# Editing an antibody Fv against the NitFhit HIT domain

The target is the HIT domain of NitFhit, the nitrilase and fragile histidine triad fusion protein of *Caenorhabditis elegans*.

Target sequence: GGLKFARFNIPADHIFYSTPHSFVFVNLKPVTDGHVLVSPKRVVPRLTDLTDAETADLFIVAKKVQAMLEKHHNVTSTTICVQDGKDAGQTVPHVHIHILPRRAGDFGD

Starting Fv, numbered sequentially along each chain: VH: QVQLQQSGPRLVRPSQTLSLTCAISGDSVSSFMTVWSWIRQSPSRGLEWLGRTSSDRRVGNKYAVSVESRITVNPDTSRNQFTLQLNSVTPEDTALYYCARSNALQVFGLTFDYWGQGTLVTVSS VL: QSALTQPASVSGSPGQSITISCTGTSSDVESINVFHWYQQHPDKAPKVLLYEDIERPSGVSSRFSGSKSGNTASLTISGLQAEDQADYHCQSLDDDVRSVFGGGTKLTVL

Predicted structure:
Amino acid sequence: GGLKFARFNIPADHIFYSTPHSFVFVNLKPVTDGHVLVSPKRVVPRLTDLTDAETADLFIVAKKVQAMLEKHHNVTSTTICVQDGKDAGQTVPHVHIHILPRRAGDFGD
Amino acid sequence: QVQLQQSGPRLVRPSQTLSLTCAISGDSVSSFMTVWSWIRQSPSRGLEWLGRTSSDRRVGNKYAVSVESRITVNPDTSRNQFTLQLNSVTPEDTALYYCARSNALQVFGLTFDYWGQGTLVTVSS
Amino acid sequence: QSALTQPASVSGSPGQSITISCTGTSSDVESINVFHWYQQHPDKAPKVLLYEDIERPSGVSSRFSGSKSGNTASLTISGLQAEDQADYHCQSLDDDVRSVFGGGTKLTVL
């Protein structure tokens, strides 16, 4: 099977790394190239609801995924961000870290 | 406070190019966190999404199949705006045109959270 | 041609509940497709009413609720009020990440 992301089931073939506390999956309909998500396995809506162990694991996984994606995409920069809460732009009520490989010229003019 | 201010002509002759501008305040047209769209509305077709920008040049703009041969959407970072060009218009292109913003990081789909005021464009002789 | 089908109109009386449907094309069980809803009053731009089938933006009344079963999303308005008289639009993404809207539903409050 897959893993829960809020009320959604993320198919197993979209999950390419996991730990006991966290999983890593690809955006299902990506607007940006290489957009990857890191989320705790426990369905919790806010970053402040995580245990310390979950928080540490989540960010350690994000660091490892960043390194892997920079090598894979042959880039040296990554944007890592969390939109935590509705007013910050969170639409899925489940903690997730956005990992976006970046390259010169992907900004505007 | 994000605001979208539209400008452009309200009357265009058939076969000409329709050009509209959407000026942005309170946000950046080139932000990796935003996607900018043109949407039109007519009594016969309802709301119709026409196309969107991308801040990631590797992905490129996306357009509706119905207009992709005639449409260009261009961001202008220096003026913090984006434009619609729709070539070879016919009376069927008569509509109320809107520009709109989406959160590029939204995991499931794109919603349009801020809209311009709308520009009614008539295509007529 | 719209890929999303809505009824052209619905009506209800103050205090009643009404439901507006939005049906997309069938997709396989491994595809996640969500629906968003917009409310549009006369001479105004649409505004987000619900997103991702069921979620309400801050400031939207709990009288508005959503559900989805298969490829059909539903918007339910409980405790109908005169100010609910408006056009209601559903929207989704197609498989090529293009935005698509339904034809719209005019709600009349009698």

All structures and binding effects here are computed predictions, not measurements.

## Step 1: VH R57K/Q106T/F108K, VL Y51D

In the starting design, our first reference, VH Phe108 sits among the target's Phe5, Phe8, Leu28 and Val92. VH Gln106 and VL Tyr51 touch target Thr91, while VH Arg57 grazes the target's tail. Predicted affinity decreases sharply.

VH Lys108 keeps only target Phe8 and Leu28, and both neighbours of target Thr91 stop packing against it. Placing a charge in a hydrophobic cluster is probably costly, though no edit is isolated.

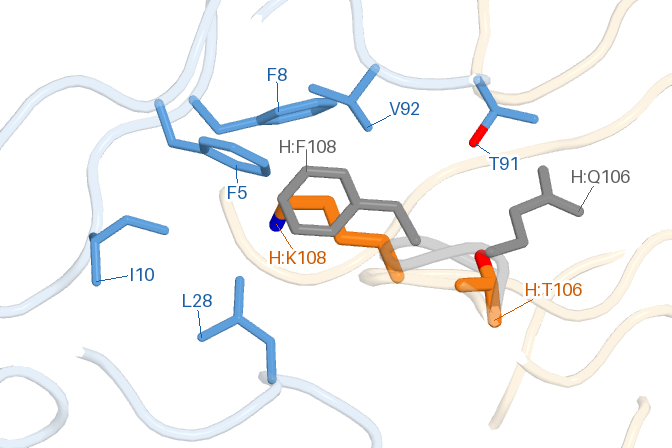
VH F108K/Q106T near target Phe5, Phe8, Leu28 and Thr91, with old side chains gray, new ones orange and target residues blue. In every panel, a dashed line is a polar contact in that particular model; the discussion ignores those that don't recur across predictions.

## Step 2: VH F32T/Q106Y, VL E52I

VH Phe32 covers target Thr79, Cys81 and Leu100; VH Gln106 touches target Thr91, to which VL Glu52 hydrogen-bonds. This combination lowers predicted affinity.

VH Tyr106 finds new hydrogen bonds around target Lys29, but both edited contacts with Thr91 vanish, and VH Thr32 shifts to target Phe107. The losses apparently outweigh the gains.

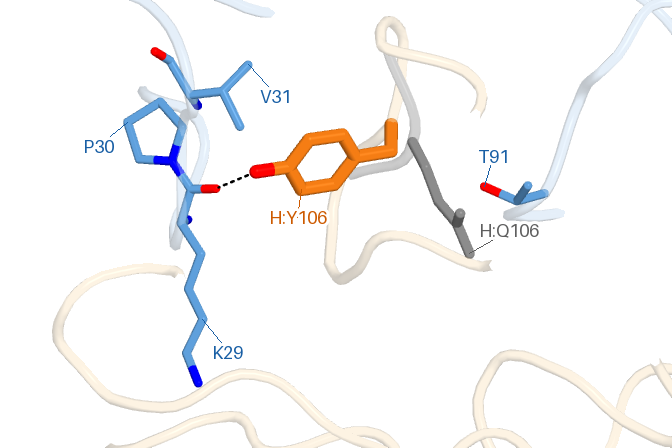
VH Q106Y with target Lys29, Val31 and Thr91.

## Step 3: VH R58Y/V59Q, VL E52L

VH Arg58 forms a salt bridge with target Asp33, which VH Val59 also touches; VL Glu52 bonds to target Thr91. Predicted affinity holds about level, and the reference stays.

VH Tyr58 lies along target Arg103 to Asp106, VH Gln59 bonds to the target backbone at Asp33, and VL Leu52 covers target Thr91 and Val92. It looks like an even trade.

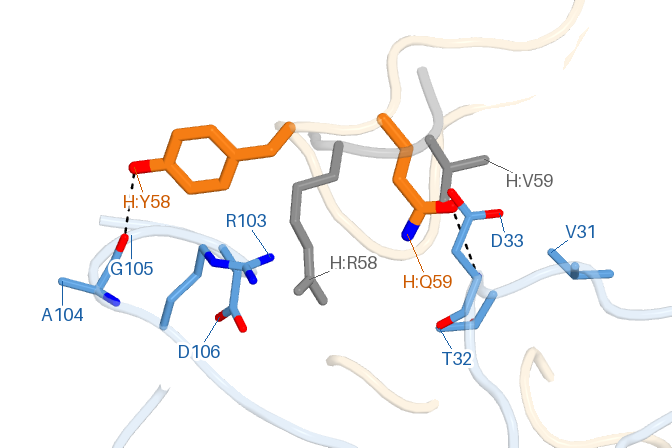
VH R58Y/V59Q beside target Asp33, Arg103 and Asp106.

## Step 4: VH S54G/Q106S/V107P, VL I54S

VH Ser54 skims target Val31, VH Gln106 meets target Thr91, VH Val107 contacts target Phe5 and Leu37, and VL Ile54 leans on target Arg7. The result is a decrease in predicted affinity.

VH Pro107 additionally reaches target Val92 and His96, but VL Ser54 largely releases target Arg7. That loss, or proline's constraint on the loop, may be responsible.

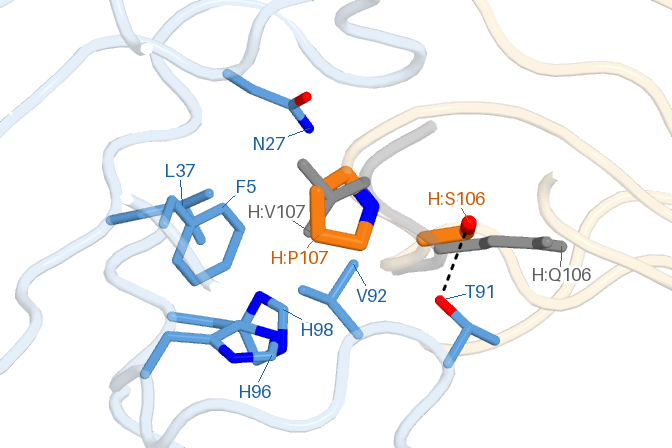
VH V107P/Q106S among target Phe5, Leu37, Thr91 and His96.

## Step 5: VH R57N/V59N, VL R56D

VH Arg57 brushes the target's tail, VH Val59 touches target Asp33, and the VL Arg56 backbone bonds to target Lys86. Predicted affinity falls.

Both asparagines bond to target backbone, and VL Asp56 pairs with target Lys86. These gains leave the result unexplained, although packing lost elsewhere at target Phe8 and Val92 may matter.

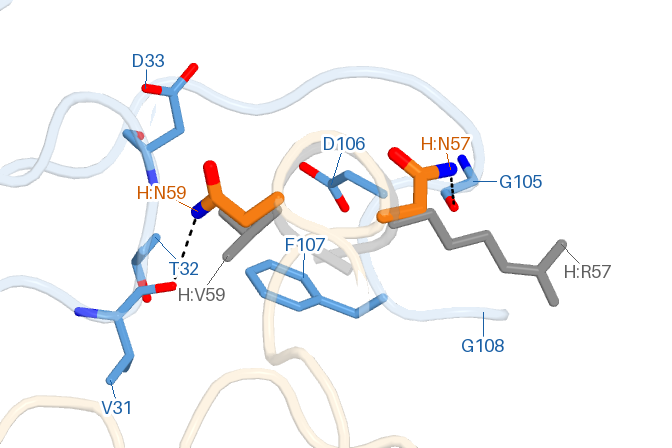
VH R57N/V59N with target Val31, Asp33, Gly105 and Asp106.

## Step 6: VH F32Y/L105W, VL I32Q

VH Phe32 rests on target Thr79, Cys81 and Leu100, VH Leu105 on target Gln83 and His98, and VL Ile32 on target Phe8 and Leu28. Predicted affinity increases, making this the reference.

VH Tyr32 hydrogen-bonds to target Thr79 and Arg102, while VH Trp105 extends to target Cys81 and Leu100. VL Gln32 keeps only target Leu28. The added contacts may help, but any of the three edits could carry the gain.

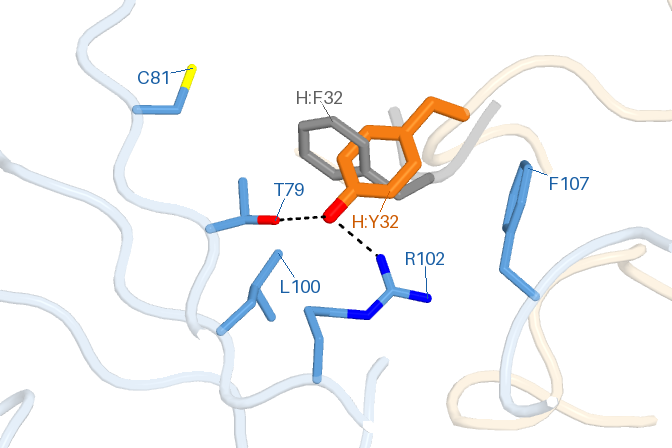
VH F32Y beside target Thr79, Arg102 and Phe107.

## Step 7: VH D56L, VL D53Q/D95E

VH Asp56 and VL Asp53 form salt bridges with target Arg102 and Arg7, respectively; VL Asp95 hardly reaches target Lys29. Affinity is predicted to decrease.

VH Leu56 picks up target Leu100, but both bridges disappear, along with VH Tyr32's hydrogen bonds. The target's arginines probably prefer acidic partners.

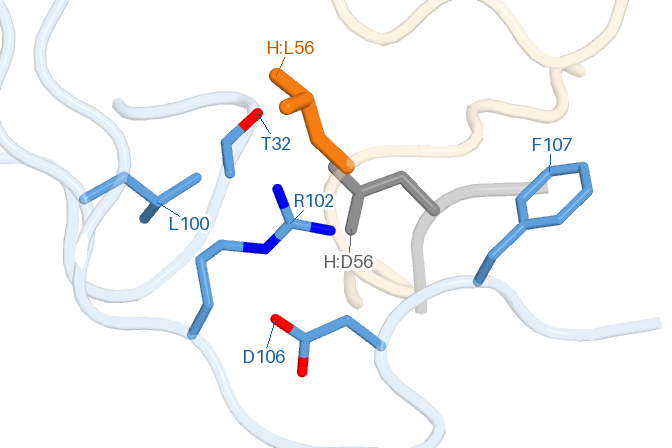
VH D56L near target Leu100, Arg102 and Phe107.

## Step 8: VL E52Q/L93D/V97E

VL Glu52 bonds to target Thr91, while VL Leu93 and Val97 both pack against target Lys29. A large decrease in predicted affinity follows.

VL Gln52 preserves its contacts, but neither new carboxylate pairs with target Lys29. The lysine's aliphatic stem and neighbouring Val31 seem better served by hydrophobic packing.

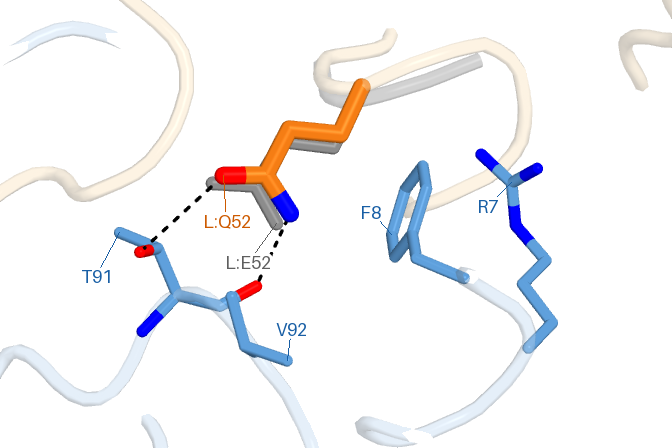
VL E52Q with target Arg7 and Thr91.

## Step 9: VH S30W/R57H/V107G

VH Ser30 grazes target Phe107, VH Arg57 bonds to the target backbone at Gly105 and Asp106, and VH Val107 nestles against target Phe5, Leu37 and Val92. Predicted affinity drops steeply.

VH His57 retains the bonds and VH Trp30 packs against target Phe107, but VH Gly107 makes almost no contact. The vacated hydrophobic site and a floppier loop are the likeliest causes.

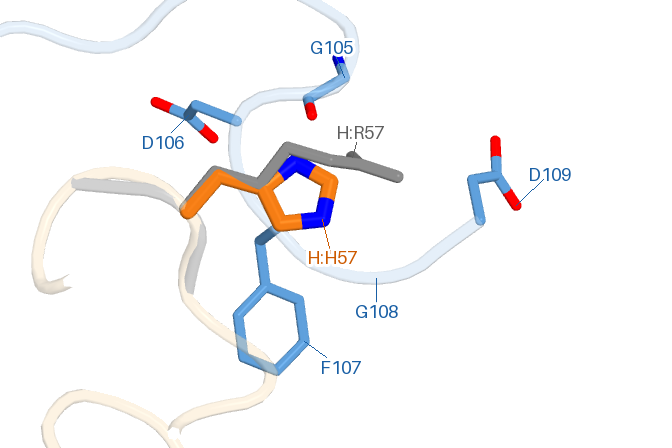
VH R57H alongside target Gly105, Asp106 and Phe107.

## Step 10: VH S55H/R57K, VL D95H

VH Ser55 and Arg57 pair backbone to backbone with target Gly108 and Asp106; VL Asp95 skims target Lys29. Predicted affinity is essentially unchanged, so the edits are dropped.

Both pairings survive, and VH His55 adds packing with target Phe107. Main-chain bonding plausibly makes these positions tolerant.

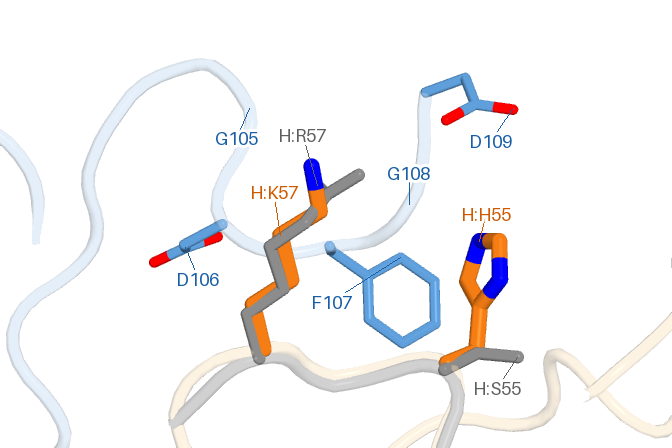
VH R57K/S55H with target Asp106, Phe107 and Gly108.

## Step 11: VH G60K/W105L, VL E30D

VH Gly60 and VL Glu30 have no stable target contact, whereas VH Trp105 spans target Cys81, Gln83, His98 and Leu100. Predicted affinity rises, and all three edits enter the reference.

VH Lys60 forms a salt bridge with target Asp33, VH Leu105 gives up only target Leu100, and VL Asp30 stays clear. The new contact may contribute, and leucine appears sufficient at VH 105.

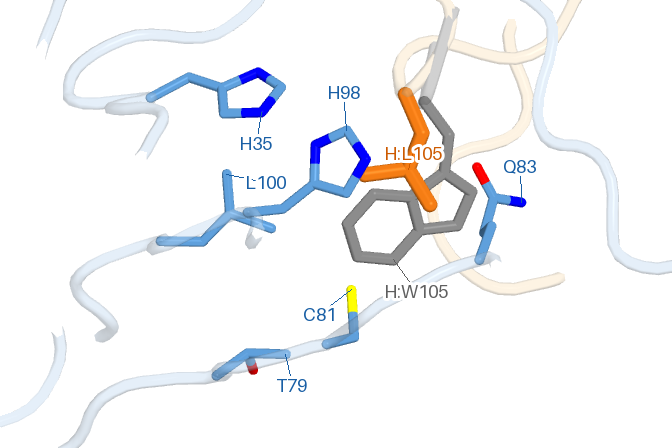
VH W105L against target Cys81, Gln83, His98 and Leu100.

## Step 12: VH Y32F/T34I/R58I/V59I

VH Tyr32 bonds to target Thr79, VH Thr34 has no steady partner, and VH Val59 touches target Thr32. VH Arg58 lies against target Asp33 and Asp106, near Arg103. A slight increase in predicted affinity makes this the reference.

VH Ile58 packs among target Thr32, Asp33, Leu100 and Arg102, while the other isoleucines make little or no contact. VH Phe32 covers target Thr79 and Cys81. Better packing and less charge repulsion could explain the small gain.

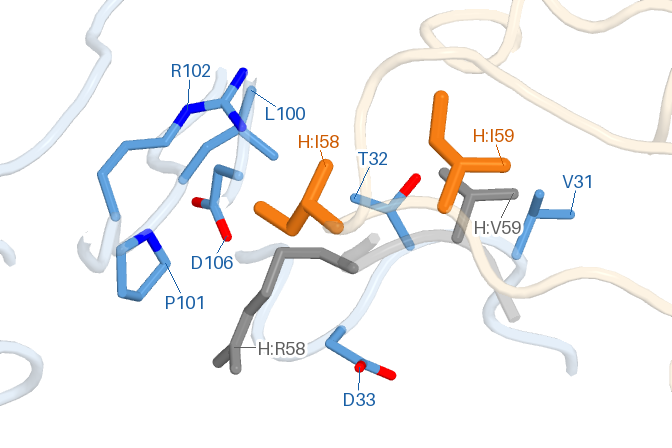
VH R58I/V59I near target Thr32, Asp33, Leu100 and Arg102.

## Step 13: VH R52W/K60N, VL V97M

VH Arg52 brushes target Val31, VH Lys60 pairs with target Asp33, and VL Val97 covers target Lys29 through Val31. Here predicted affinity decreases.

VH Trp52 gains packing on target Val31, but the salt bridge goes, VL Met97 keeps only target Lys29, and VH Ile58 loses contacts. The cost may be spread across these changes.

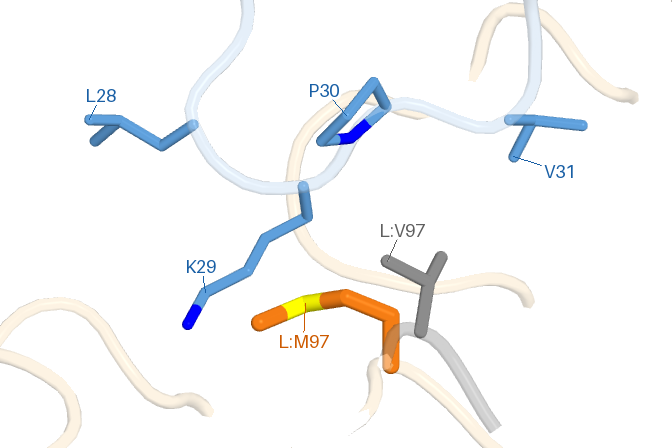
VL V97M beside target Lys29, Pro30 and Val31.

## Step 14: VH K60R, VL E52L/I54Q

VH Lys60 bridges to target Asp33, VL Glu52 bonds to target Thr91, and VL Ile54 rests on target Arg7. The variant loses predicted affinity.

VH Arg60 keeps the bridge and VL Gln54 bonds to target Arg7. VL Leu52 loses the bond to target Thr91, but step 3 tolerates that edit, so the contacts offer no clear explanation.

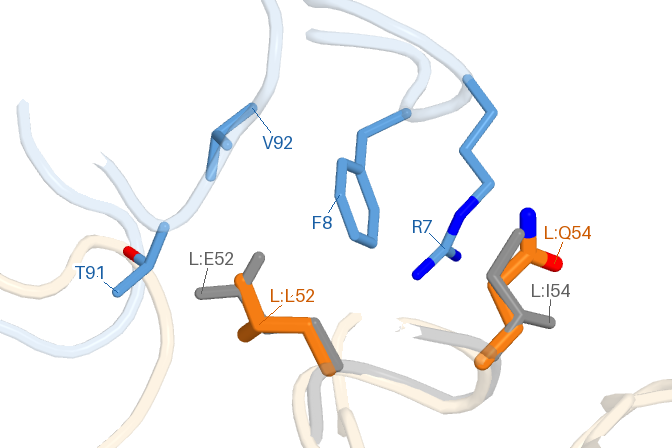
VL E52L/I54Q with target Arg7, Thr91 and Val92.

## Step 15: VH K60E/L105F, VL V97A

VH Lys60 pairs with target Asp33, VH Leu105 contacts target Cys81, Gln83 and His98, and VL Val97 lines target Lys29 through Val31. Predicted affinity scarcely moves, and the reference stands.

VH Glu60 now faces a like charge and VL Ala97 loses packing, while VH Phe105 adds target Leu100. Either the ring compensates, or the lost contacts matter less than they appear to.

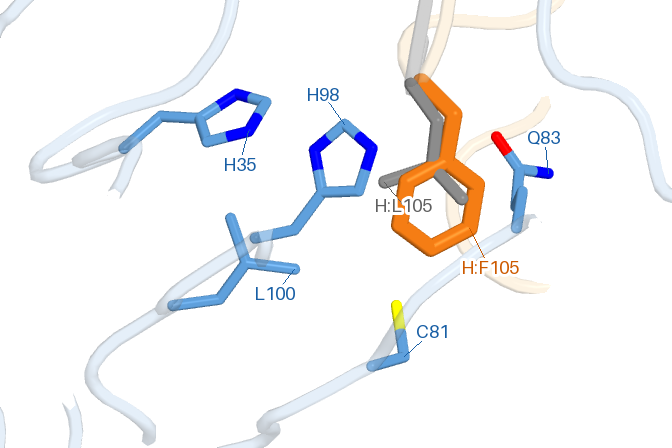
VH L105F among target Cys81, Gln83, His98 and Leu100.

## Step 16: VH L105F/Q106E, VL Q32I

VH Leu105 sits on target Cys81, Gln83 and His98, VH Gln106 on target Thr91, and VL Gln32 on target Leu28. Together the edits decrease predicted affinity.

All those contacts persist, and VL Ile32 adds target Phe8. Since step 15 accommodates VH Phe105, suspicion falls on the new charge at VH 106 or the VL edit.

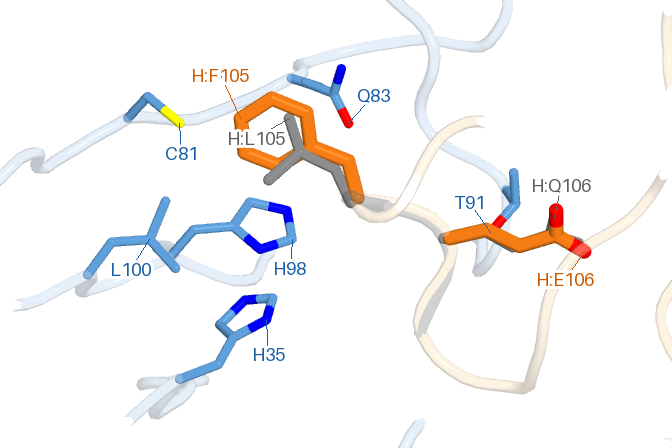
VH L105F/Q106E near target Gln83, Thr91 and His98.

## Step 17: VH I58R, VL Q32I/I54S

VH Ile58 fits among target Thr32, Asp33, Leu100 and Arg102; VL Gln32 touches target Leu28, and VL Ile54 target Arg7. Predicted affinity declines.

VH Arg58 pairs with target Asp106 but approaches the positive Arg102, while VH Lys60 loses target Asp33. VL Ser54 trades packing for a hydrogen bond. Lost packing may contribute, as may VL Q32I, shared with step 16.

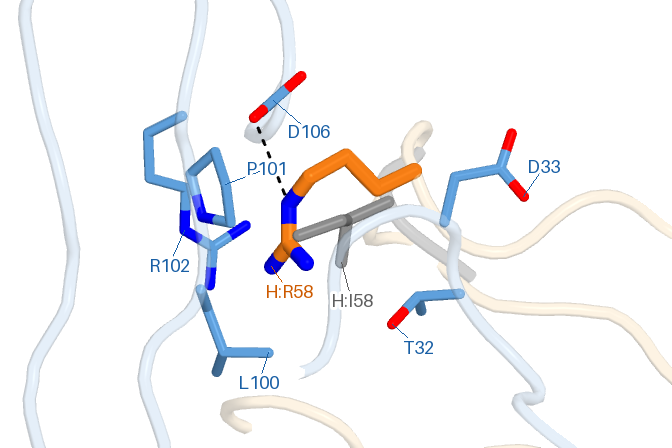
VH I58R with target Asp33, Arg102 and Asp106.

## What the predictions favor

The best design comes from step 12, with predicted affinity far above the start. Its net edits are VH T34I/R58I/V59I/G60K and VL E30D/I32Q.

Final sequence: VH: QVQLQQSGPRLVRPSQTLSLTCAISGDSVSSFMIVWSWIRQSPSRGLEWLGRTSSDRIIKNKYAVSVESRITVNPDTSRNQFTLQLNSVTPEDTALYYCARSNALQVFGLTFDYWGQGTLVTVSS VL: QSALTQPASVSGSPGQSITISCTGTSSDVDSQNVFHWYQQHPDKAPKVLLYEDIERPSGVSSRFSGSKSGNTASLTISGLQAEDQADYHCQSLDDDVRSVFGGGTKLTVL

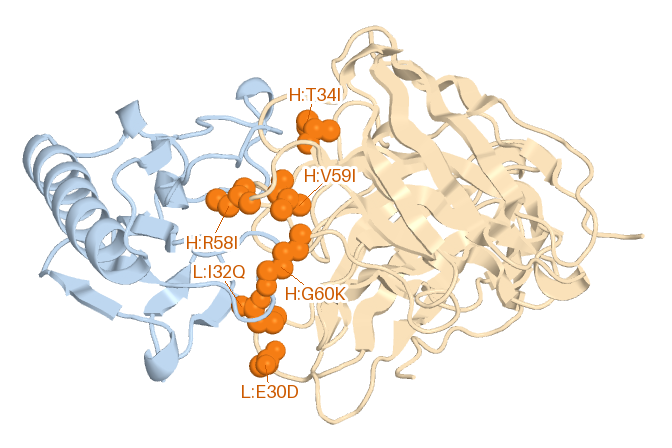
The final complex, with the target pale blue, the binder pale orange and side chains differing from the start as orange spheres.

Because edits come in groups, preferences at single positions are inferences. The predictions favor a hydrophobic centre: VH Val107 and Phe108 against target Phe5, Phe8, Leu37 and Val92. Around target Thr79, Cys81 and His98, they favor an aromatic at VH 32 and leucine or an aromatic at VH 105. Nonpolar side chains also suit VH 58, beside target Leu100, and VL 93 and 97, along target Lys29.

At the rim, they favor acidic VH Asp56 and VL Asp53 opposite target Arg102 and Arg7, with VL Ile54 packing against the latter. Neutral glutamines suit VH 106 and VL 32. Lysine fits VH 60, though its salt bridge seems dispensable.

The changes to avoid are charging or hollowing out the hydrophobic centre, putting acids at VL 93 and 97, and giving up established packing for extra hydrogen bonds.